The target is a LuxR C-terminal-related transcriptional regulator from Streptomyces. The site on it spans two neighboring, largely helical stretches, where hydrophobic side chains and exposed backbone lie among polar groups. The binder is an 80-residue minibinder. All structures and binding effects described here are computed predictions, not experimental measurements.

Target sequence: MTGPGRPRLGERRRGGRGAGRGRDAEAALSRIEELTLAERDVLRLLGTGLSNAEIAGQLYLSAGTVKAHISRTLTRTGCANRVQAAVLAHDVGLLNDR

Starting binder: MLVLRFFRENPEIWRKLRRDEIPREALREFLRSYEAYQNAPPDSDPAEDFYMSVVKLLDVAKRYLSPEERDVLFALLRSQ

Backbone model:
């Protein structure tokens, strides 16, 4: 993994493991597959460091609805808190950082 | 303490994050907010500050660390 780019998600080639997706990342990917689109959007925004109010504003949802989505997202992904959710979002590439 | 021990055991990560101003500031914010967070309630201002500092540290880790170094740092952050 010395090149400037990263392998695309889902490609299993060259050099086996460690191409930016460890076993923890693969396990995390399976957990996010069951999220609703709203929950996935919430997870992505948590990865950017937004408050609940900022997430609510961006998604046009009430603060109560965002709090509920965060709670379900944490439960379904096995995250104990929003720090772990933010790490998960980065692990699986939800932020689409180049 | 777990965070300090991590950086003692990973001196390359410590040095790389301190080499340039941007990652050094992110590291400083992380360490400061971690200390404040240790005795803070879950939904408090210190808890929110720590969350934001972790996101900044994740971002600089992707820019300044090797993939292997990122994996090790991410494992620490997952445990928080």
């Amino acid at each position: 993994m010395t090149g400037p780019g990263r392998p695309r998600l889902g490609e299993r080639r060259r050099g086996g493991r460690g191409a930016g997706r460890g076993r923890d990342a693969e396990a995390a990917l399976s957990r996010i597959e069951e999220l609703t689109l709203a929950e996935r959007d919430v997870l992505r925004l948590l990865g950017t460091g937004l408050s609940n109010a900022e997430i609510a504003g961006q998604l046009y949802l009430s603060a109560g609805t965002v709090k509920a989505h965060i709670s379900r997202t944490l439960t379904r992904t096995g995250c104990a808190n929003r720090v772990q959710a933010a790490v998960l979002a980065h692990d699986v590439g939800l932020l689409n950082d180049r | 303490m777990l965070v300090l021990r991590f950086f003692r055991e990973n001196p390359e990560i410590w040095r790389k994050l301190r080499r340039d101003e941007i990652p050094r500031e992110a590291l400083r914010e992380f360490l400061r907010s971690y200390e404040a967070y240790q005795n803070a309630p879950p939904d408090s201002d210190p808890a929110e500050d720590f969350y934001m500092s972790v996101v900044k540290l994740l971002d600089v880790a992707k820019r300044y660390l090797s993939p292997e170094e990122r994996d090790v740092l991410f494992a620490l952050l997952r445990s928080q």

At the start, the binder's fourth helix lies across the site. Its Tyr51 hydrogen-bonds to the backbone of target Leu46, Gly49 and Leu50, while its Phe50 and Val54 rest against target Val83. Binder Val55, Leu58 and Lys62 continue along that face, and Arg78 and Gln80 touch the target from the chain's end. Each mutation below is made in the binder, on the best design so far.

## Mutant 1: position 55

Changing valine 55 to leucine greatly reduces predicted binding. Valine sits against target Gly47, Thr48 and Gly49, whereas the leucine mutant has no reliably modelled pose. Glycines let a partner approach the backbone closely, so there may be little room for a longer side chain.

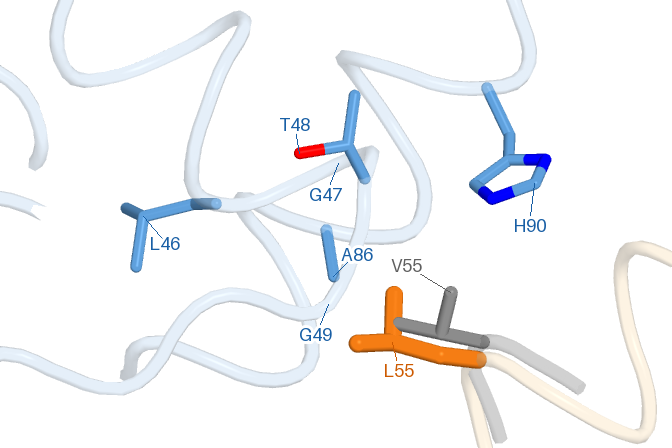
Valine 55 to leucine near target Gly47, Thr48 and Gly49, with the old side chain gray, the new one orange and target residues blue. Throughout, dashed lines are the polar contacts of just the one model drawn; the text counts only contacts that most of the models share.

## Mutant 2: position 52

With methionine 52 to arginine, predicted affinity increases, and this becomes the best design so far. Both side chains only graze target Gly49, so the contacts do not explain the gain. A charged residue may simply suit the edge of the interface better.

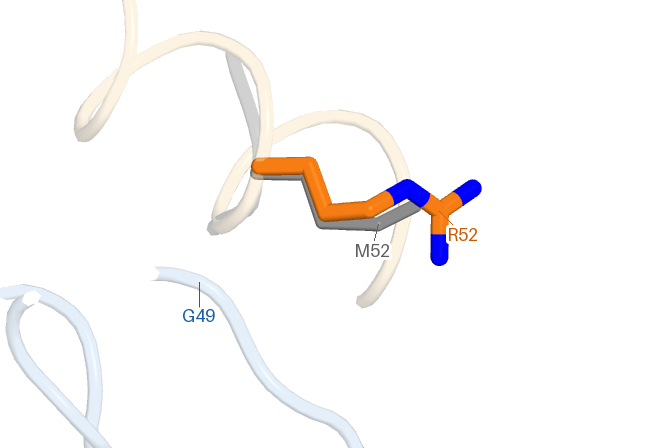
Methionine 52 to arginine beside target Gly49.

## Mutant 3: position 58

Leucine 58 to arginine scores far below the best design so far. Leucine covers target Ala86, Val87 and His90. Arginine keeps the His90 contact and hydrogen-bonds to the Gly47 and Ala86 backbone, but the pose shifts and binder Tyr51 loses its bonds to Leu46 and Gly49. A long, charged side chain seems poorly suited to this mostly nonpolar patch.

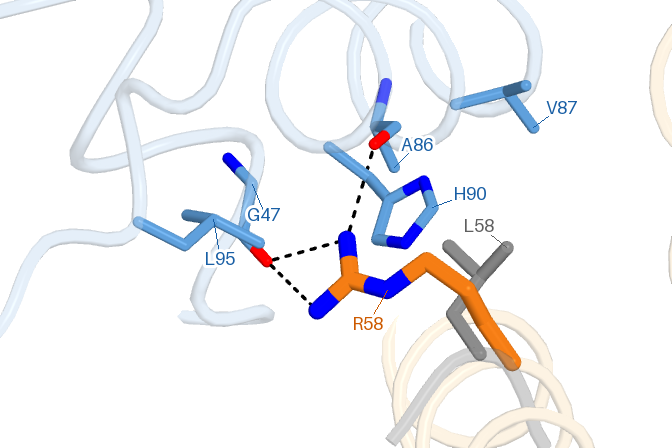
Leucine 58 to arginine near target Gly47, Ala86, Val87 and His90.

## Mutant 4: positions 50, 51, 68 and 71

This mutant combines phenylalanine 50 to leucine, tyrosine 51 to tryptophan, glutamate 68 to glycine and aspartate 71 to asparagine. Predicted affinity decreases sharply. Leu50 still meets target Val83, but Trp51, lacking tyrosine's hydroxyl, keeps only the hydrogen bond to target Leu46. Position 71 also loses target Arg21, and glycine may weaken the fifth helix, so the cause cannot be isolated.

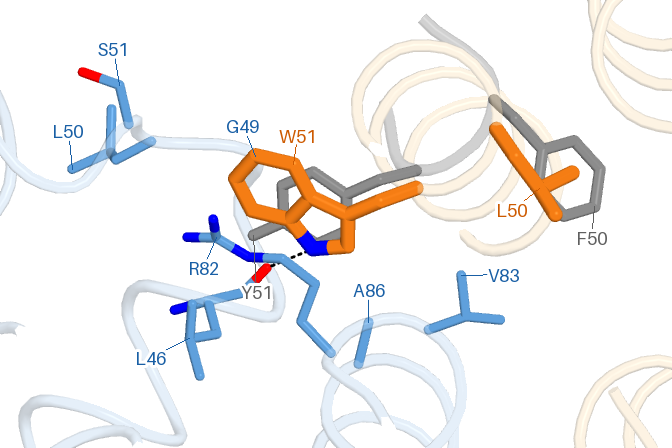
Tyrosine 51 to tryptophan and phenylalanine 50 to leucine near target Leu46, Gly49, Leu50 and Val83.

## Mutant 5: positions 48, 55 and 71

Together, glutamate 48 to tryptophan, valine 55 to leucine and aspartate 71 to glutamate leave predicted binding much reduced. Trp48 lies against target Asn52 and Arg82, and Leu55 reaches Ala86, yet binder Tyr51 loses its bonds to Gly49 and Leu50. Glu71 also approaches the like-charged target Asp24. Leu55 is a likely contributor, given its effect alone.

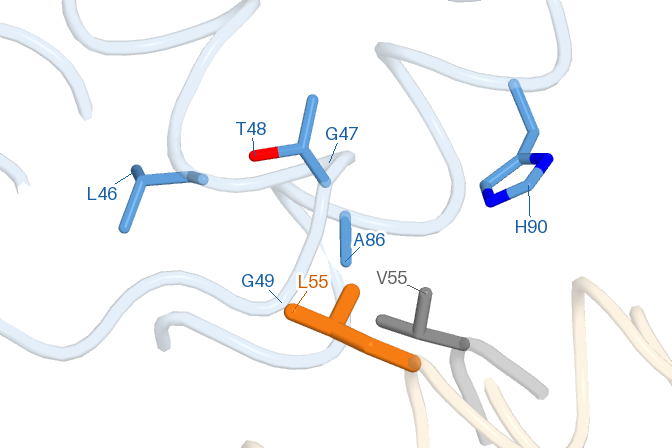
Valine 55 to leucine near target Gly47, Thr48, Gly49 and Ala86.

## Mutant 6: position 62

Lysine 62 to alanine leaves predicted binding essentially unchanged, and the lysine stays. In the best design so far it only brushes target His90 and Leu95, and alanine makes no lasting contact, so there appears to be little to lose.

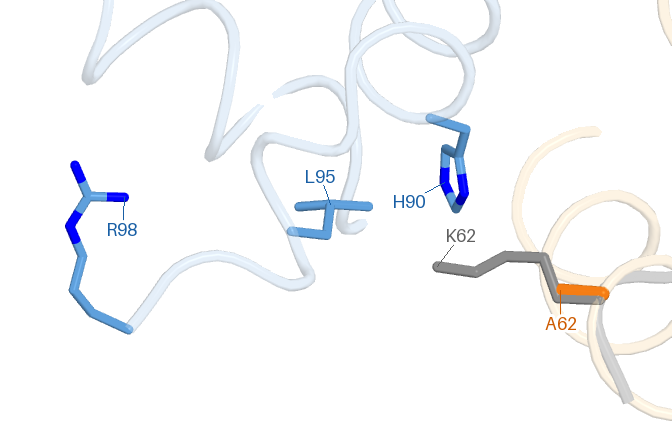
Lysine 62 to alanine near target His90 and Leu95.

## Mutant 7: positions 68, 77 and 78

With glutamate 68 to tryptophan, leucine 77 to glutamate and arginine 78 to proline, predicted affinity decreases greatly. No dependable pose emerges. Previously, Leu77 grazed target Val83 and Val87, while Arg78 formed a salt bridge with Asp91 and a backbone hydrogen bond with Gln84. Proline could distort the helix end, and glutamate brings charge near the valines, but neither effect is tested separately.

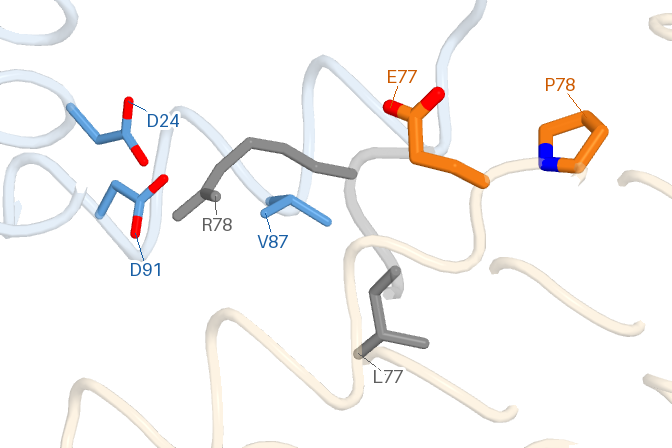
Arginine 78 to proline and leucine 77 to glutamate, overlaid on the earlier design's pose, near target Asp24, Val87 and Asp91.

## Mutant 8: positions 54, 59, 62 and 78

Valine 54 to asparagine, aspartate 59 to isoleucine, lysine 62 to glutamate and arginine 78 to leucine together score far below the best design so far. Glu62 gains a hydrogen bond to target His90, but Leu78 cannot pair with Asp91, and binder Val55 loses Gly47. Asn54 sets a polar amide against hydrophobic target Val83, one plausible cost among several.

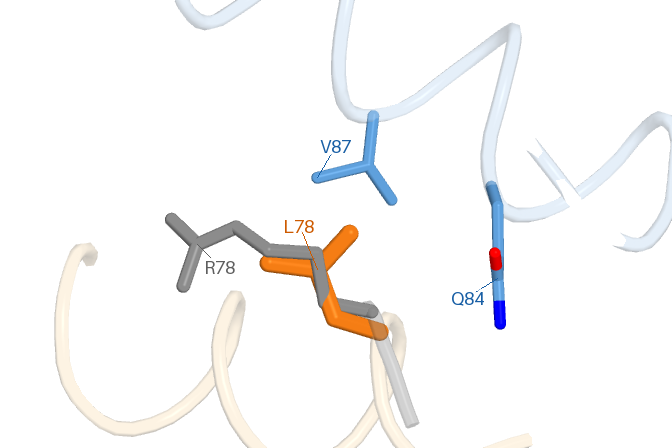
Arginine 78 to leucine near target Gln84 and Val87, with the old binder overlaid on the new pose.

## Mutant 9: positions 51, 55, 59 and 68

Here the mutations are tyrosine 51 to tryptophan, valine 55 to phenylalanine, aspartate 59 to tyrosine and glutamate 68 to aspartate. Predicted binding is strongly reduced, and the pose is uncertain. Tyr51 and Val55 both fitted against the target backbone around Gly49, so larger rings may crowd that surface.

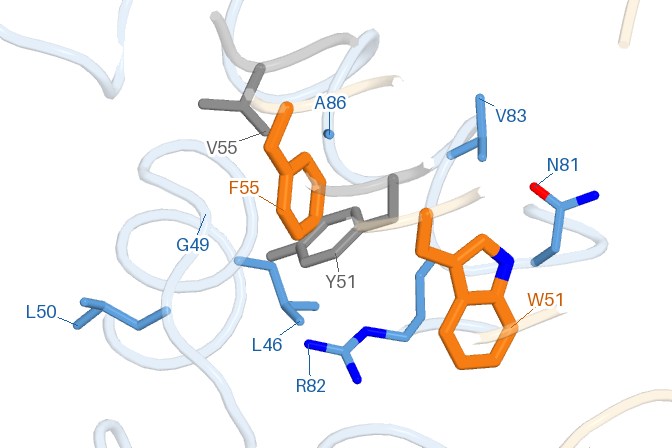
Tyrosine 51 to tryptophan and valine 55 to phenylalanine near target Leu46, Gly49, Arg82 and Val83.

## Mutant 10: positions 52, 56 and 71

Combining arginine 52 to lysine, lysine 56 to arginine and aspartate 71 to arginine improves predicted binding, and all three are carried forward. Where arginine skimmed target Gly49, Lys52 hydrogen-bonds to its backbone and forms a salt bridge with Glu54. Arg56 and Arg71 have no persistent target contacts. The new bonds look helpful, but this mutant alone cannot assign them the credit.

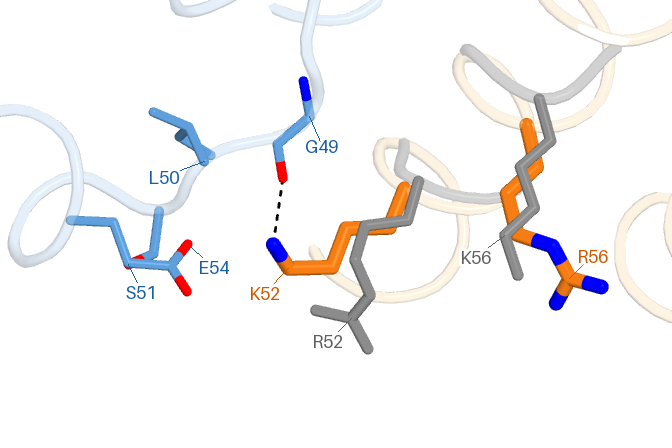
Arginine 52 to lysine and lysine 56 to arginine near target Gly49 and Glu54.

## Mutant 11: positions 48, 59, 78 and 79

The next mutant carries glutamate 48 to methionine, aspartate 59 to glutamate, arginine 78 to alanine and serine 79 to glutamine. It scores above the best design so far and replaces it. Glu48 only grazed target Ser51, whereas Met48 lies against Arg82, perhaps favoring its nonpolar stem. Glu59 and Gln79 touch the target lightly. Ala78 gives up the Asp91 salt bridge but keeps the backbone bond to Gln84, so that bridge appears dispensable.

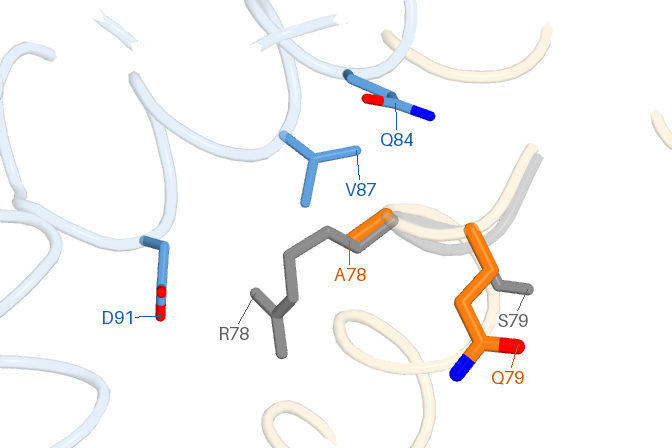
Arginine 78 to alanine and serine 79 to glutamine near target Gln84, Val87 and Asp91.

## Mutant 12: positions 58, 62 and 74

After leucine 58 to tyrosine, lysine 62 to arginine and phenylalanine 74 to arginine, predicted affinity decreases steeply. Tyr58 keeps target His90 but loses Ala86 and Val87, and Arg62 drops the hydrogen bond that lysine had made to Asn96. Arg74 leaves His90, gaining Val87 and a salt bridge with Asp91. Those gains apparently fail to offset the lost contacts.

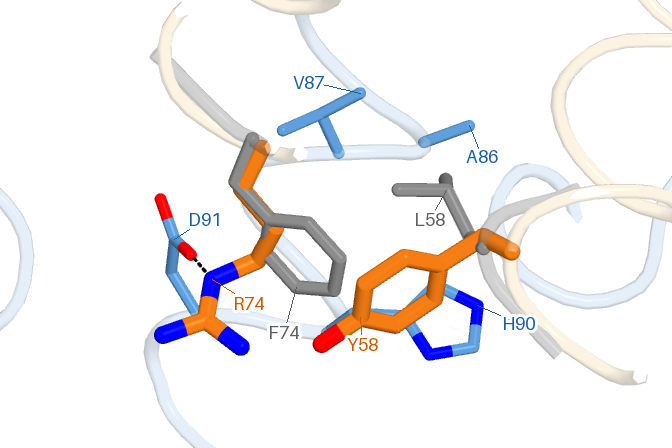
Leucine 58 to tyrosine and phenylalanine 74 to arginine near target Ala86, Val87, His90 and Asp91.

## Mutant 13: positions 1, 27 and 68

Methionine 1 to aspartate, leucine 27 to arginine and glutamate 68 to alanine leave predicted binding about the same, and none is kept. These positions have no stable target contact before or after, which probably explains their tolerance.

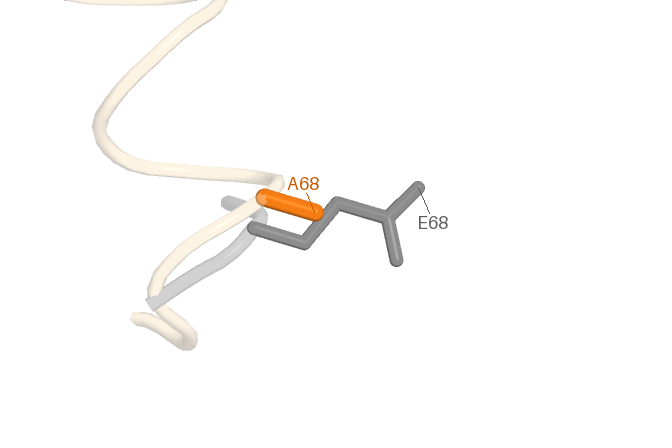
Glutamate 68 to alanine, with no target residue close enough to draw.

## Mutant 14: position 52

Changing lysine 52 to arginine makes no appreciable difference to predicted affinity, so lysine remains. Arginine loses the hydrogen bond to target Gly49 and the salt bridge with Glu54, while binder Met48 picks up Ser51. Those bonds may therefore be worth little, or be compensated, which cautions against crediting Lys52 for mutant 10.

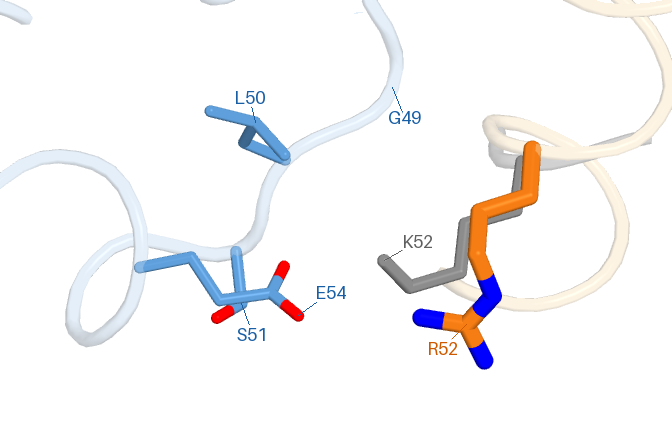
Lysine 52 to arginine near target Gly49 and Glu54.

## Mutant 15: position 16

For lysine 16 to glutamate, predicted binding is effectively unchanged, and the mutation is not adopted. Neither residue engages the target from this spot in the second helix, so the charge reversal probably goes unfelt at the interface.

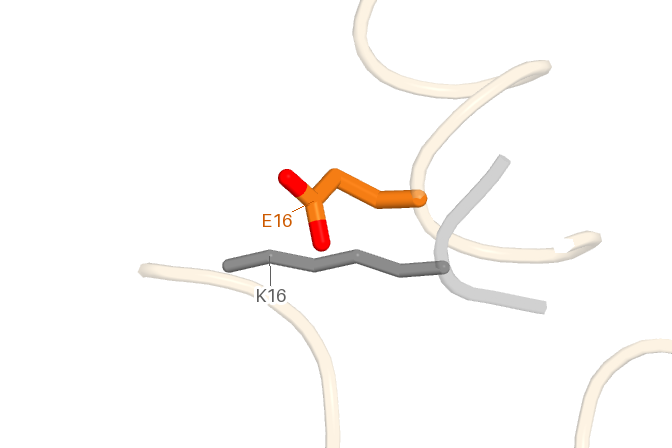
Lysine 16 to glutamate, with no target residue near enough to show.

## Mutant 16: positions 22, 49 and 52

Isoleucine 22 to arginine, aspartate 49 to arginine and lysine 52 to arginine together score about level with the best design so far, which stands. Positions 22 and 49 stay clear of the target, and Arg52 again gives up the bonds to target Gly49 and Glu54. Extra positive charge brings no evident benefit here.

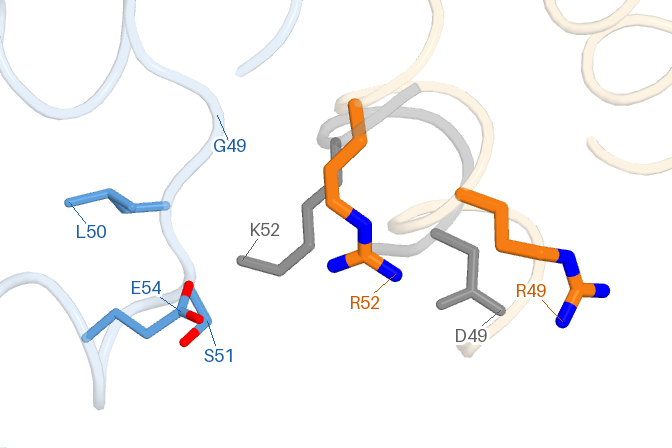
Lysine 52 to arginine and aspartate 49 to arginine near target Gly49, Ser51 and Glu54.

## Mutant 17: positions 51, 58, 78 and 80

With tyrosine 51 to tryptophan, leucine 58 to methionine, alanine 78 to arginine and glutamine 80 to methionine, predicted binding is greatly reduced. Met58 preserves leucine's contacts, Met80 adds target Val83, and Arg78 regains Asp91 but loses Gln84. Trp51 again forfeits the hydrogen bonds to target Gly49 and Leu50, and binder Lys52 loses its bonds too. Tryptophan is a recurring suspect, though never tested alone.

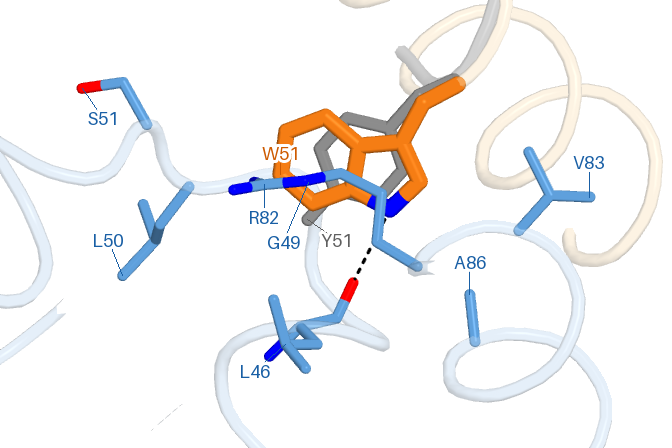
Tyrosine 51 to tryptophan near target Leu46, Gly49, Leu50, Arg82 and Val83.

## Mutant 18: positions 55, 59, 62 and 78

Valine 55 to methionine, glutamate 59 to tryptophan, lysine 62 to arginine and alanine 78 to valine together score far below the best design so far. Met55 trades target Thr48 for Ala86, which binder Leu58 then loses, suggesting crowding. Trp59 finds no steady partner, and the hydrogen bonds from positions 62 and 78 to target Asn96 and Gln84 disappear, so the cost may be shared.

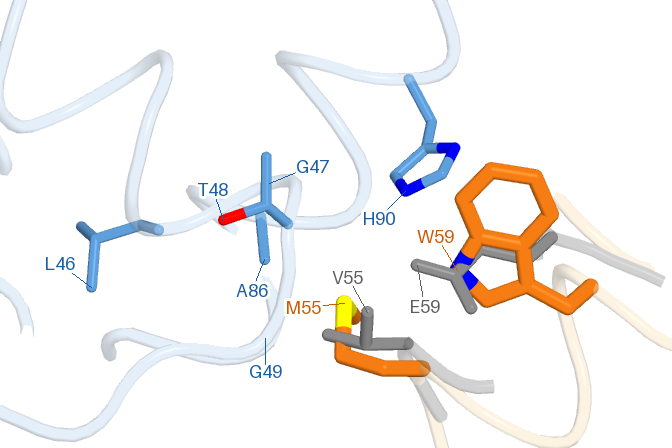
Valine 55 to methionine and glutamate 59 to tryptophan near target Gly47, Thr48, Ala86 and His90.

## What this target wants

The best design overall is mutant 11, which also carries the mutations of mutant 10. Its predicted affinity is far above that of the start, and its interface is modelled with confidence.

Final binder: MLVLRFFRENPEIWRKLRRDEIPREALREFLRSYEAYQNAPPDSDPAMDFYKSVVRLLEVAKRYLSPEERRVLFALLAQQ

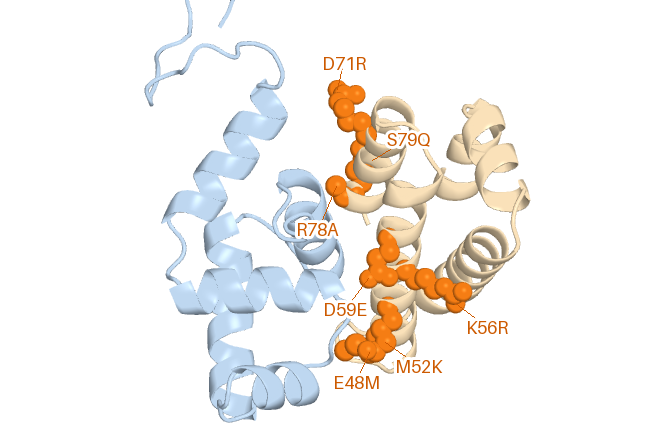
The final complex, with the target pale blue, the binder pale orange and side chains that differ from the start shown as orange spheres.

The predictions favor preserving the center of the binder's fourth helix. Position 51 suits tyrosine, which hydrogen-bonds to the backbone of target Leu46, Gly49 and Leu50. Position 55 suits compact valine against target Gly47 to Gly49, and position 58 suits leucine over Ala86, Val87 and His90. Hydrophobic Phe50 and Val54 cover target Val83, while Phe74 meets His90 and Asp91, though none of these three is tested alone.

The edges allow more choice. The predictions favor lysine or arginine at binder position 52, and accept methionine at 48 and alanine at 62 or 78. Backbone hydrogen bonds from positions 78 and 80 reach target Gln84 and Asn81.

They disfavor larger residues at 55 and arginine at 58. With less certainty, they also disfavor tryptophan at 51, tyrosine at 58, a polar residue at 54 and proline at 78. In these models, new salt bridges or extra contacts do not make up for disturbing the close fit around Tyr51, Val55 and Leu58.